Redesigning a Nanobody Against a TrmB Domain Protein

The starting design was a nanobody that sat with all three complementarity-determining regions (CDRs) against its target, the transcription regulator TrmB N-terminal domain-containing protein. All structures and outcomes described here are computational predictions, untested by experiment.

Target sequence: MSDTPEMSDLLDAEDPRFQQVLSCVFGIKTHESRTYLTLLDHPGSTVAELADVLDRDRSNINRSLTTLIEKGLAERERRLLDSGGYIYQYTGTELPEAKSMLHDALDEWVERVHRSIDDYGEEAAS

Starting nanobody: DVQLVESGGGVVQPGGSLRLSCVASGYTISDASMGWYRQAPGKEREKVAHIFRGGSTIYADSAKGRFTISRDESKNTVYLQMNSLRPEDTAAYYCRALFEDDEDVYWGQGTLVTVSS

Predicted starting complex, target first:
Amino acid sequence: MSDTPEMSDLLDAEDPRFQQVLSCVFGIKTHESRTYLTLLDHPGSTVAELADVLDRDRSNINRSLTTLIEKGLAERERRLLDSGGYIYQYTGTELPEAKSMLHDALDEWVERVHRSIDDYGEEAAS
Amino acid sequence: DVQLVESGGGVVQPGGSLRLSCVASGYTISDASMGWYRQAPGKEREKVAHIFRGGSTIYADSAKGRFTISRDESKNTVYLQMNSLRPEDTAAYYCRALFEDDEDVYWGQGTLVTVSS
């Protein structure tokens, strides 16, 4: 039902795939994780190229790329065409950095959960 | 006007090779993403190969290891090198251009490849 995998889906999986981990930890949709992985294979891809490869419309790809940039998983550069117009070319954050980001995000989330567990019931003393 | 003209098709025996060319006019090929498609009699047109602006490529499973897409910007041309040809490769082969600013897809006229004994 949800396009975004939940932690329970990950915990139920015996061997979660990297794409599932990306989606769950960054809180992004499955197709956004696919877009990121596609950028790793095809750095410098454009909206039209990604839409064609992933069989999605250009507006959906644009929204996915916006989300990926906000999460630090992609960036774009403006490229001048020989015709005189512009396009944006997108690159995905390289795997070593993305993995570091995943570990940091997971560690931060775990720390917050631990504090919530520890803090429950302390308000009665105030 | 965008025009794509394919050439290099012909009749070849199984195991043979052909090199298809697609000469583009009306634009510089670096301004578009280029690909090769094919359509066998009675079948839907299918992707064979695509080359991204960044130079990376993607191939249909049926083409991997046998076909190579490349481009030569000085000649405004995209190539499909087809090796180890099989009877199943018999089809009309079409060049395709994809632009950021135009949702329309541009096709060439096609060039016929026949692989038979």
């Amino acid at each position: 039902m949800s396009d975004t995998p939940e932690m329970s889906d990950l915990l139920d999986a015996e061997d979660p795939r990297f794409q599932q981990v990306l989606s769950c930890v960054f809180g992004i949709k499955t197709h956004e994780s696919r877009t990121y992985l596609t950028l790793l294979d095809h750095p410098g891809s454009t909206v039209a190229e990604l839409a064609d490869v992933l069989d999605r419309d250009r507006s959906n790809i644009n929204r996915s790329l916006t989300t990926l940039i906000e999460k630090g998983l992609a960036e774009r550069e403006r490229r001048l065409l020989d015709s005189g117009g512009y396009i944006y070319q997108y690159t995905g954050t390289e795997l070593p950095e993305a993995k570091s980001m995943l570990h940091d995000a997971l560690d931060e989330w775990v720390e917050r959960v631990h504090r919530s567990i520890d803090d429950y019931g302390e308000e009665a003393a105030s | 006007d965008v025009q794509l003209v394919e050439s290099g098709g012909g009749v070849v025996q199984p195991g043979g090779s052909l090199r298809l060319s697609c000469v583009a006019s009306g634009y510089t090929i670096s301004d578009a993403s280029m690909g090769w498609y094919r359509q066998a009699p009675g079948k839907e047109r299918e992707k064979v190969a695509h080359i991204f602006r960044g130079g990376s490529t993607i191939y249909a499973d049926s083409a991997k290891g046998r076909f190579t897409i490349s481009r030569d910007e000085s000649k405004n041309t995209v190539y499909l090198q087809m090796n180890s040809l099989r009877p199943e490769d018999t089809a009309a082969y079409y060049c395709r251009a994809l632009f950021e600013d135009d949702e329309d897809v541009y096709w060439g006229q096609g060039t016929l490849v026949t692989v038979s004994s």

Residues are numbered sequentially along each chain, not by an antibody scheme. CDR1 lay against target Leu81, Asp82 and Ser83, and its Ser33 reached target Glu49. In CDR2, Phe52 rested on target His42, Glu49 and Val53, while Arg53 met target Thr46, Glu49 and Ile87. CDR3 formed a salt bridge from Arg96 to target Asp52, placed Glu100 by target Thr46 and Ala48, and made backbone hydrogen bonds to target Arg58. This design was the first baseline, the best design so far against which each change was judged.

1. The change E100D in CDR3 was computed to be unfavorable. Like the glutamate, Asp100 hydrogen-bonded to target Thr46 and Arg58 and touched Ala48 and Ile87, but it lacked the bond to the Ala48 backbone. Binder Thr28 and Asp31 also lost their packing against target Asp82. Aspartate is one methylene shorter, and may have had too little reach in this pose.

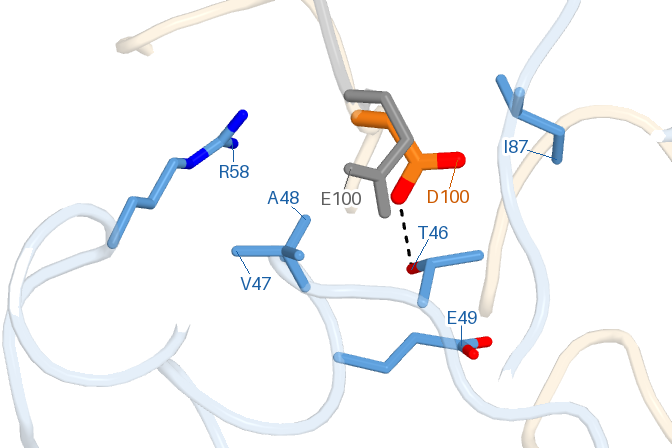
E100D, with the old side chain in gray, the new one in orange, and target residues including Thr46, Ala48 and Ile87 in blue. Here and below, any dashes link polar atoms that lie close in one sampled model; the text goes by what most predictions agree on, which may be fewer bonds.

2. With F52P in CDR2, the modelled interface deteriorated sharply. The phenyl ring had covered target His42, Glu49 and Val53, whereas the variant could not be placed reliably on the target. Proline removes that broad surface and constrains the backbone, and either effect could have been responsible.

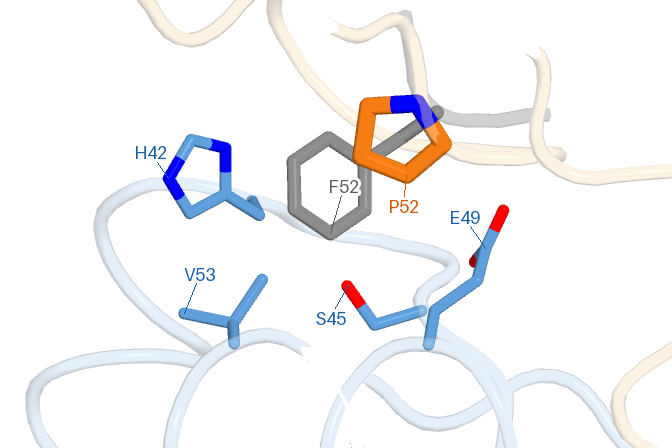
F52P, superimposed on the earlier pose, beside target His42, Ser45, Glu49 and Val53.

3. S33T in CDR1 was computed to be strongly unfavorable. Ser33 had touched and hydrogen-bonded to target Glu49, but the threonine variant gave no dependable pose to compare. Since threonine retains a hydroxyl, the likely difficulty was the extra methyl group branching from its beta carbon.

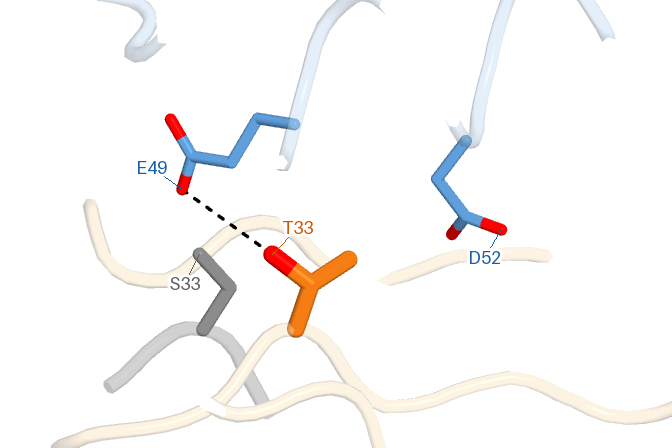
S33T with target Glu49 and Asp52.

4. D101N in CDR3 left the modelled interface about as it was, and was not adopted. Asp101 had only grazed target Arg58, and Asn101 made similarly faint contact with Arg58, Leu81, Tyr86 and Ile87. The charge at this peripheral position appeared to matter little.

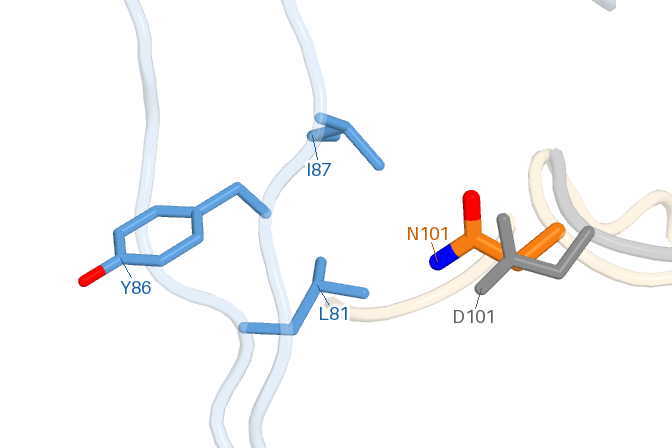
D101N near target Leu81, Tyr86 and Ile87.

5. The modelled interface improved with S33F. Phe33 gave up the serine's hydrogen bond to target Glu49 and lay against both Glu49 and Asp52. Elsewhere, binder Lys47 gained a hydrogen bond to the backbone of target Asp52, and binder Asp31 stopped packing against target Asp82. Even acidic residues offer carbon surface, and a flat ring spread over this helix plausibly outweighed the lost bond. The variant became the baseline.

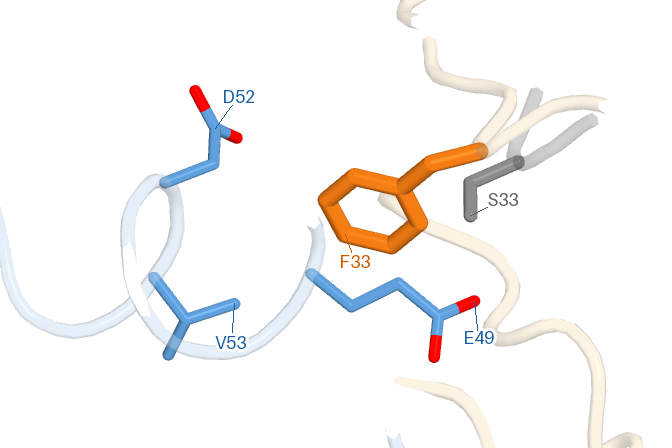
S33F with target Glu49, Asp52 and Val53.

6. E100D, now made alongside Phe33, was computed to be roughly neutral, so glutamate stayed. In the model of this baseline, Glu100 merely brushed target Ile87. Asp100 hydrogen-bonded to target Thr46, Arg58 and the Ala48 backbone, and also packed against Ile87. These added contacts brought no net gain, and the contrast with round 1 showed that a change can depend on its background.

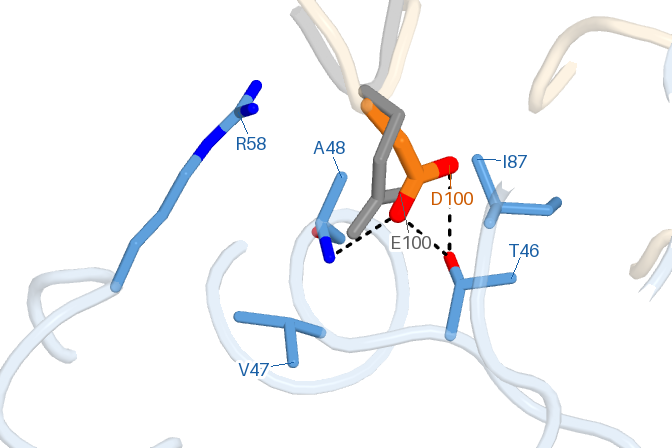
E100D among target Thr46, Val47, Ala48, Arg58 and Ile87.

7. Reversing the charge with E100R made the modelled interface deteriorate. Arg100 exchanged a faint contact with target Ile87 for an equally faint one with Gly84. Binder Arg53 and Asp101 gained hydrogen bonds to target Thr46, and Asp101 met target Ala48, without compensating. The start of a helix, as at target Val47 and Ala48, generally suits a negative charge, which may explain why arginine fared poorly.

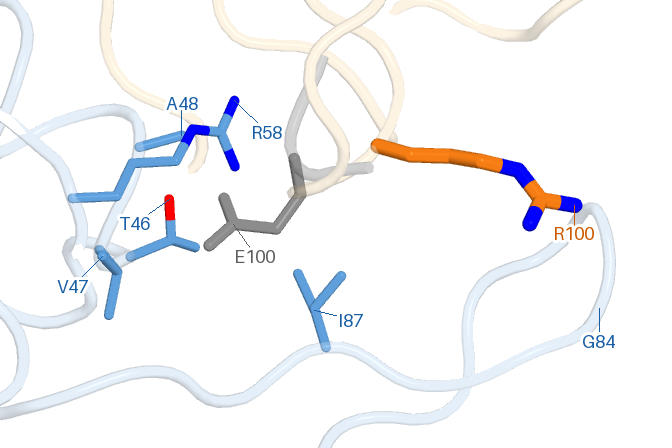
E100R with target Thr46, Ala48, Gly84 and Ile87.

8. E100P was computed to be unfavorable. Pro100 rested on target Leu81, where glutamate had only skimmed Ile87. Binder Arg53 gained a hydrogen bond to the backbone of target Gly44, but lost its packing against Thr46 and its backbone bond to Glu49. The rigid proline may have reshaped CDR3 and shifted the neighboring loop.

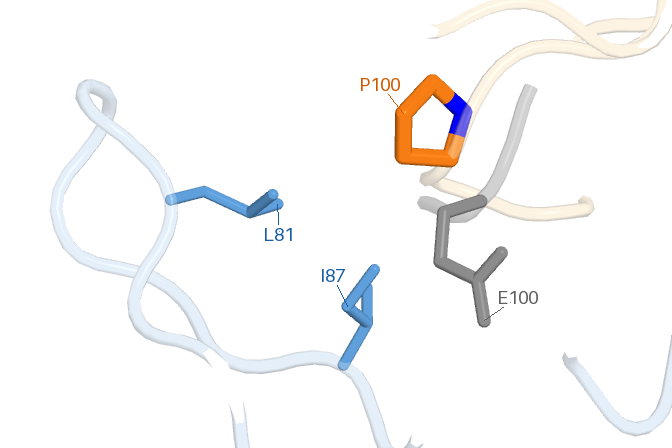
E100P near target Leu81 and Ile87, with the old binder superimposed on the new pose.

9. E100L caused a large deterioration of the modelled interface. Leu100 packed against target Thr46 and Ile87, more contact than the baseline glutamate showed, so packing did not explain the result. Taken together, the changes at this position suggested a preference for a carboxylate.

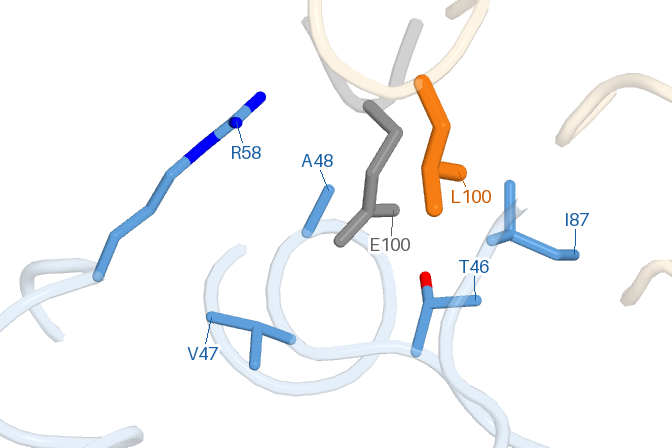
E100L beside target Thr46, Ala48, Arg58 and Ile87.

10. L98F in CDR3 was computed to be highly unfavorable. Leu98 had lightly touched target Ala48, Asp52 and Arg58. Phe98 settled against Ala48, and binder Arg53 gained a hydrogen bond to target Thr46. Nothing in these contacts accounted for the penalty, although the larger, stiffer ring may have fitted poorly.

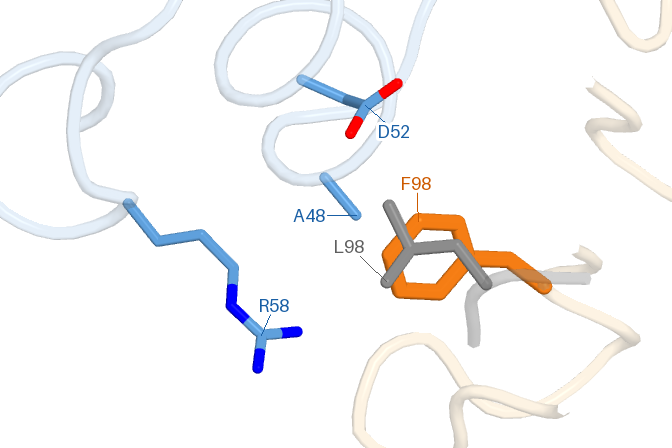
L98F with target Ala48, Asp52 and Arg58.

11. After F52N, the modelled interface deteriorated severely. Phe52 had spanned target His42, Ser45, Glu49 and Val53, and no trustworthy pose emerged with the small, polar asparagine. Because asparagine lacks proline's backbone constraint, loss of the ring seemed the common cause here and in round 2.

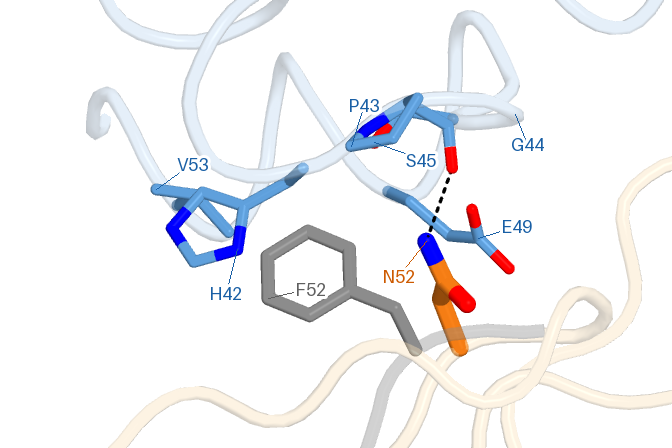
F52N near target His42, Ser45, Glu49 and Val53.

12. D102N in CDR3 was computed to make little difference, and the baseline was retained. The backbone of Asp102 had hydrogen-bonded to target Arg58, while Asn102 had no persistent contact with the target. Neither that bond nor the charge appeared essential.

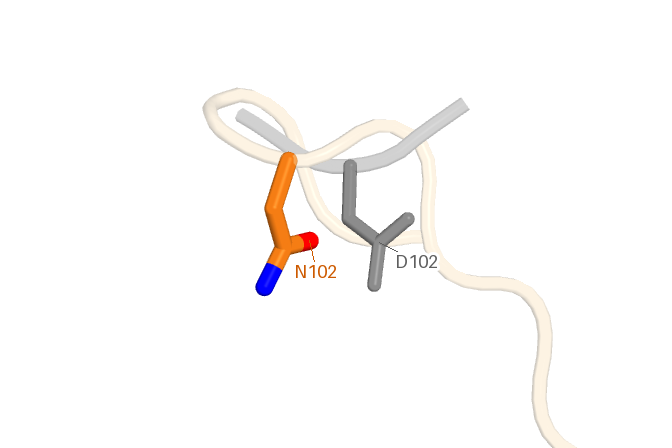
D102N, with no target residue close enough to be drawn.

13. G54A in CDR2 improved the modelled interface. Gly54 had made no lasting contact, whereas Ala54 sat against target Gly44, and binder Arg53 ceased to pack against target Thr46. The methyl group probably filled a small space beside the target loop, and may also have made CDR2 less flexible. The baseline now carried S33F and G54A.

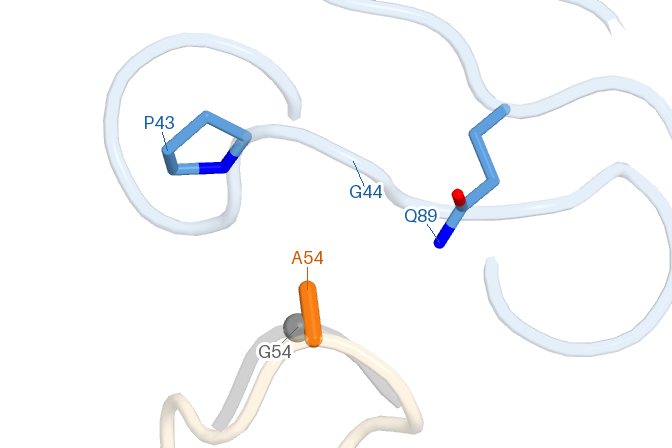
G54A with target Pro43, Gly44 and Gln89.

14. Repeated on this baseline, L98F was computed to be unfavorable. Here Leu98 lay against target Ala48 and Asp52, while Phe98 scarcely reached Arg58. Binder Phe33 lost contact with target Val53, and hydrogen bonds disappeared from the binder's Phe99 backbone to target Arg58 and from its Glu100 to the target's Val47 backbone. These scattered losses again suggested that the ring was hard to accommodate.

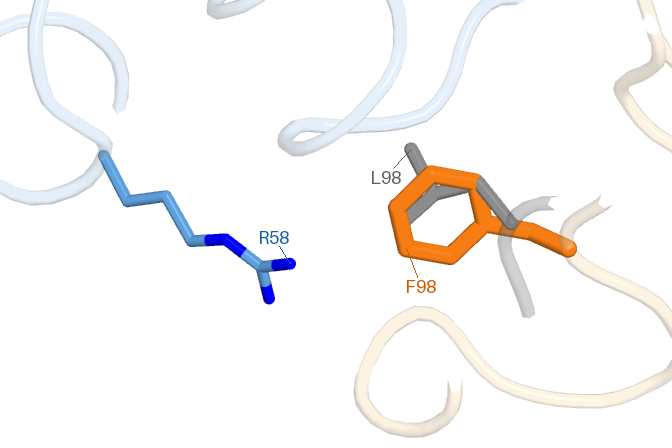
L98F near target Arg58, with the old binder superimposed on the new pose.

15. The modelled interface deteriorated with F52Y. Tyr52 kept the phenylalanine's contacts with target His42, Ser45, Glu49 and Val53, but binder Ser56 no longer packed against His42. Binder Asp31 gained hydrogen bonds to the target backbone at Asp82 and Ser83, and binder Glu103 met target Arg58. This mixture offered no clear explanation, though the added hydroxyl may have been costly to bury.

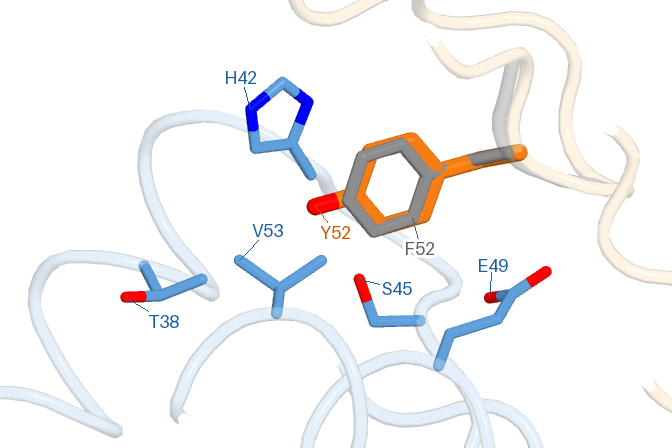
F52Y among target Thr38, His42, Ser45, Glu49 and Val53.

16. R53I in CDR2 was computed to be favorable. Arg53 had held its positive charge close to target Arg79. Ile53 preserved the backbone hydrogen bond to target Glu49 and the packing against Glu49 and Ile87, and also lay against Arg79. New hydrogen bonds joined the binder's Ser30 backbone to target Arg79 and its Asp31 to the target's Asp82 backbone. Relief of charge repulsion was a likely reason, and R53I joined the baseline.

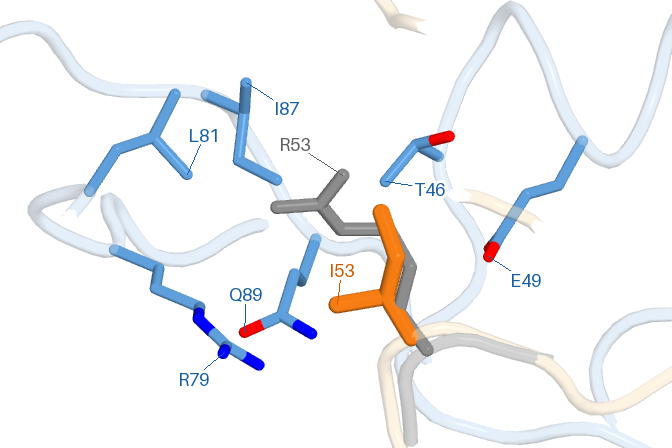
R53I with target Thr46, Glu49, Arg79 and Ile87.

17. With F33V, the modelled interface deteriorated greatly. Phe33 had covered target Glu49, Asp52 and Val53, but Val33 reached only Glu49. Binder Phe52 lost contact with target Ser45, and a new hydrogen bond from binder His50 to target Asp52 did not compensate. Like threonine, valine is short and beta-branched, a shape that seemed ill suited to this position.

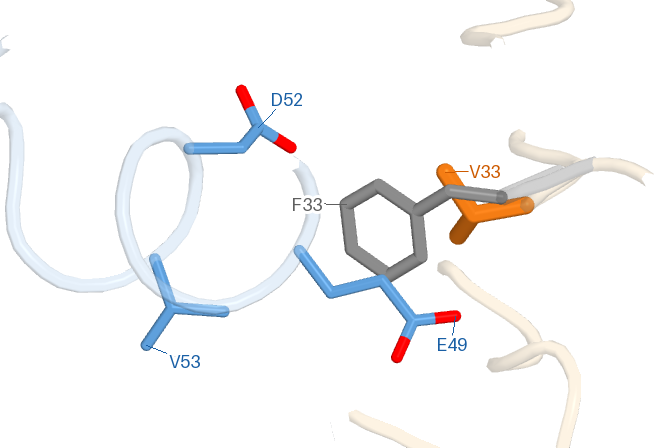
F33V with target Glu49, Asp52 and Val53.

The best design overall was the baseline from round 16, carrying S33F, G54A and R53I. Its interface was predicted with confidence and was computed to be far more favorable than that of the starting design.

Final nanobody: DVQLVESGGGVVQPGGSLRLSCVASGYTISDAFMGWYRQAPGKEREKVAHIFIAGSTIYADSAKGRFTISRDESKNTVYLQMNSLRPEDTAAYYCRALFEDDEDVYWGQGTLVTVSS

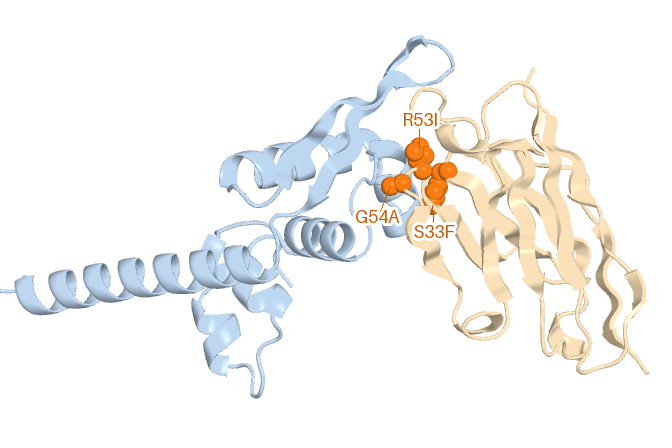
The final complex, with the target in pale blue, the binder in pale orange, and the side chains changed by S33F, R53I and G54A as orange spheres.

The predictions favored a binder that covered the target helix around Glu49, Asp52 and Val53 with phenylalanines at positions 33 and 52. They also favored uncharged isoleucine at binder position 53, beside target Arg79 and Ile87, and alanine at 54, against target Gly44. In CDR3 they preferred leucine to phenylalanine at 98, and an acidic residue at 100, where the final glutamate hydrogen-bonded to target Thr46 and the backbone of Val47 and Ala48. Salt bridges from binder Arg96 to target Asp52 and from binder Asp31 to target Arg79 also featured in the final model, though neither binder residue was varied. Binder positions 101 and 102 each tolerated asparagine. The substitutions predicted to be worth avoiding were threonine or valine at 33; proline, asparagine or even tyrosine at 52; and arginine, proline or leucine at 100.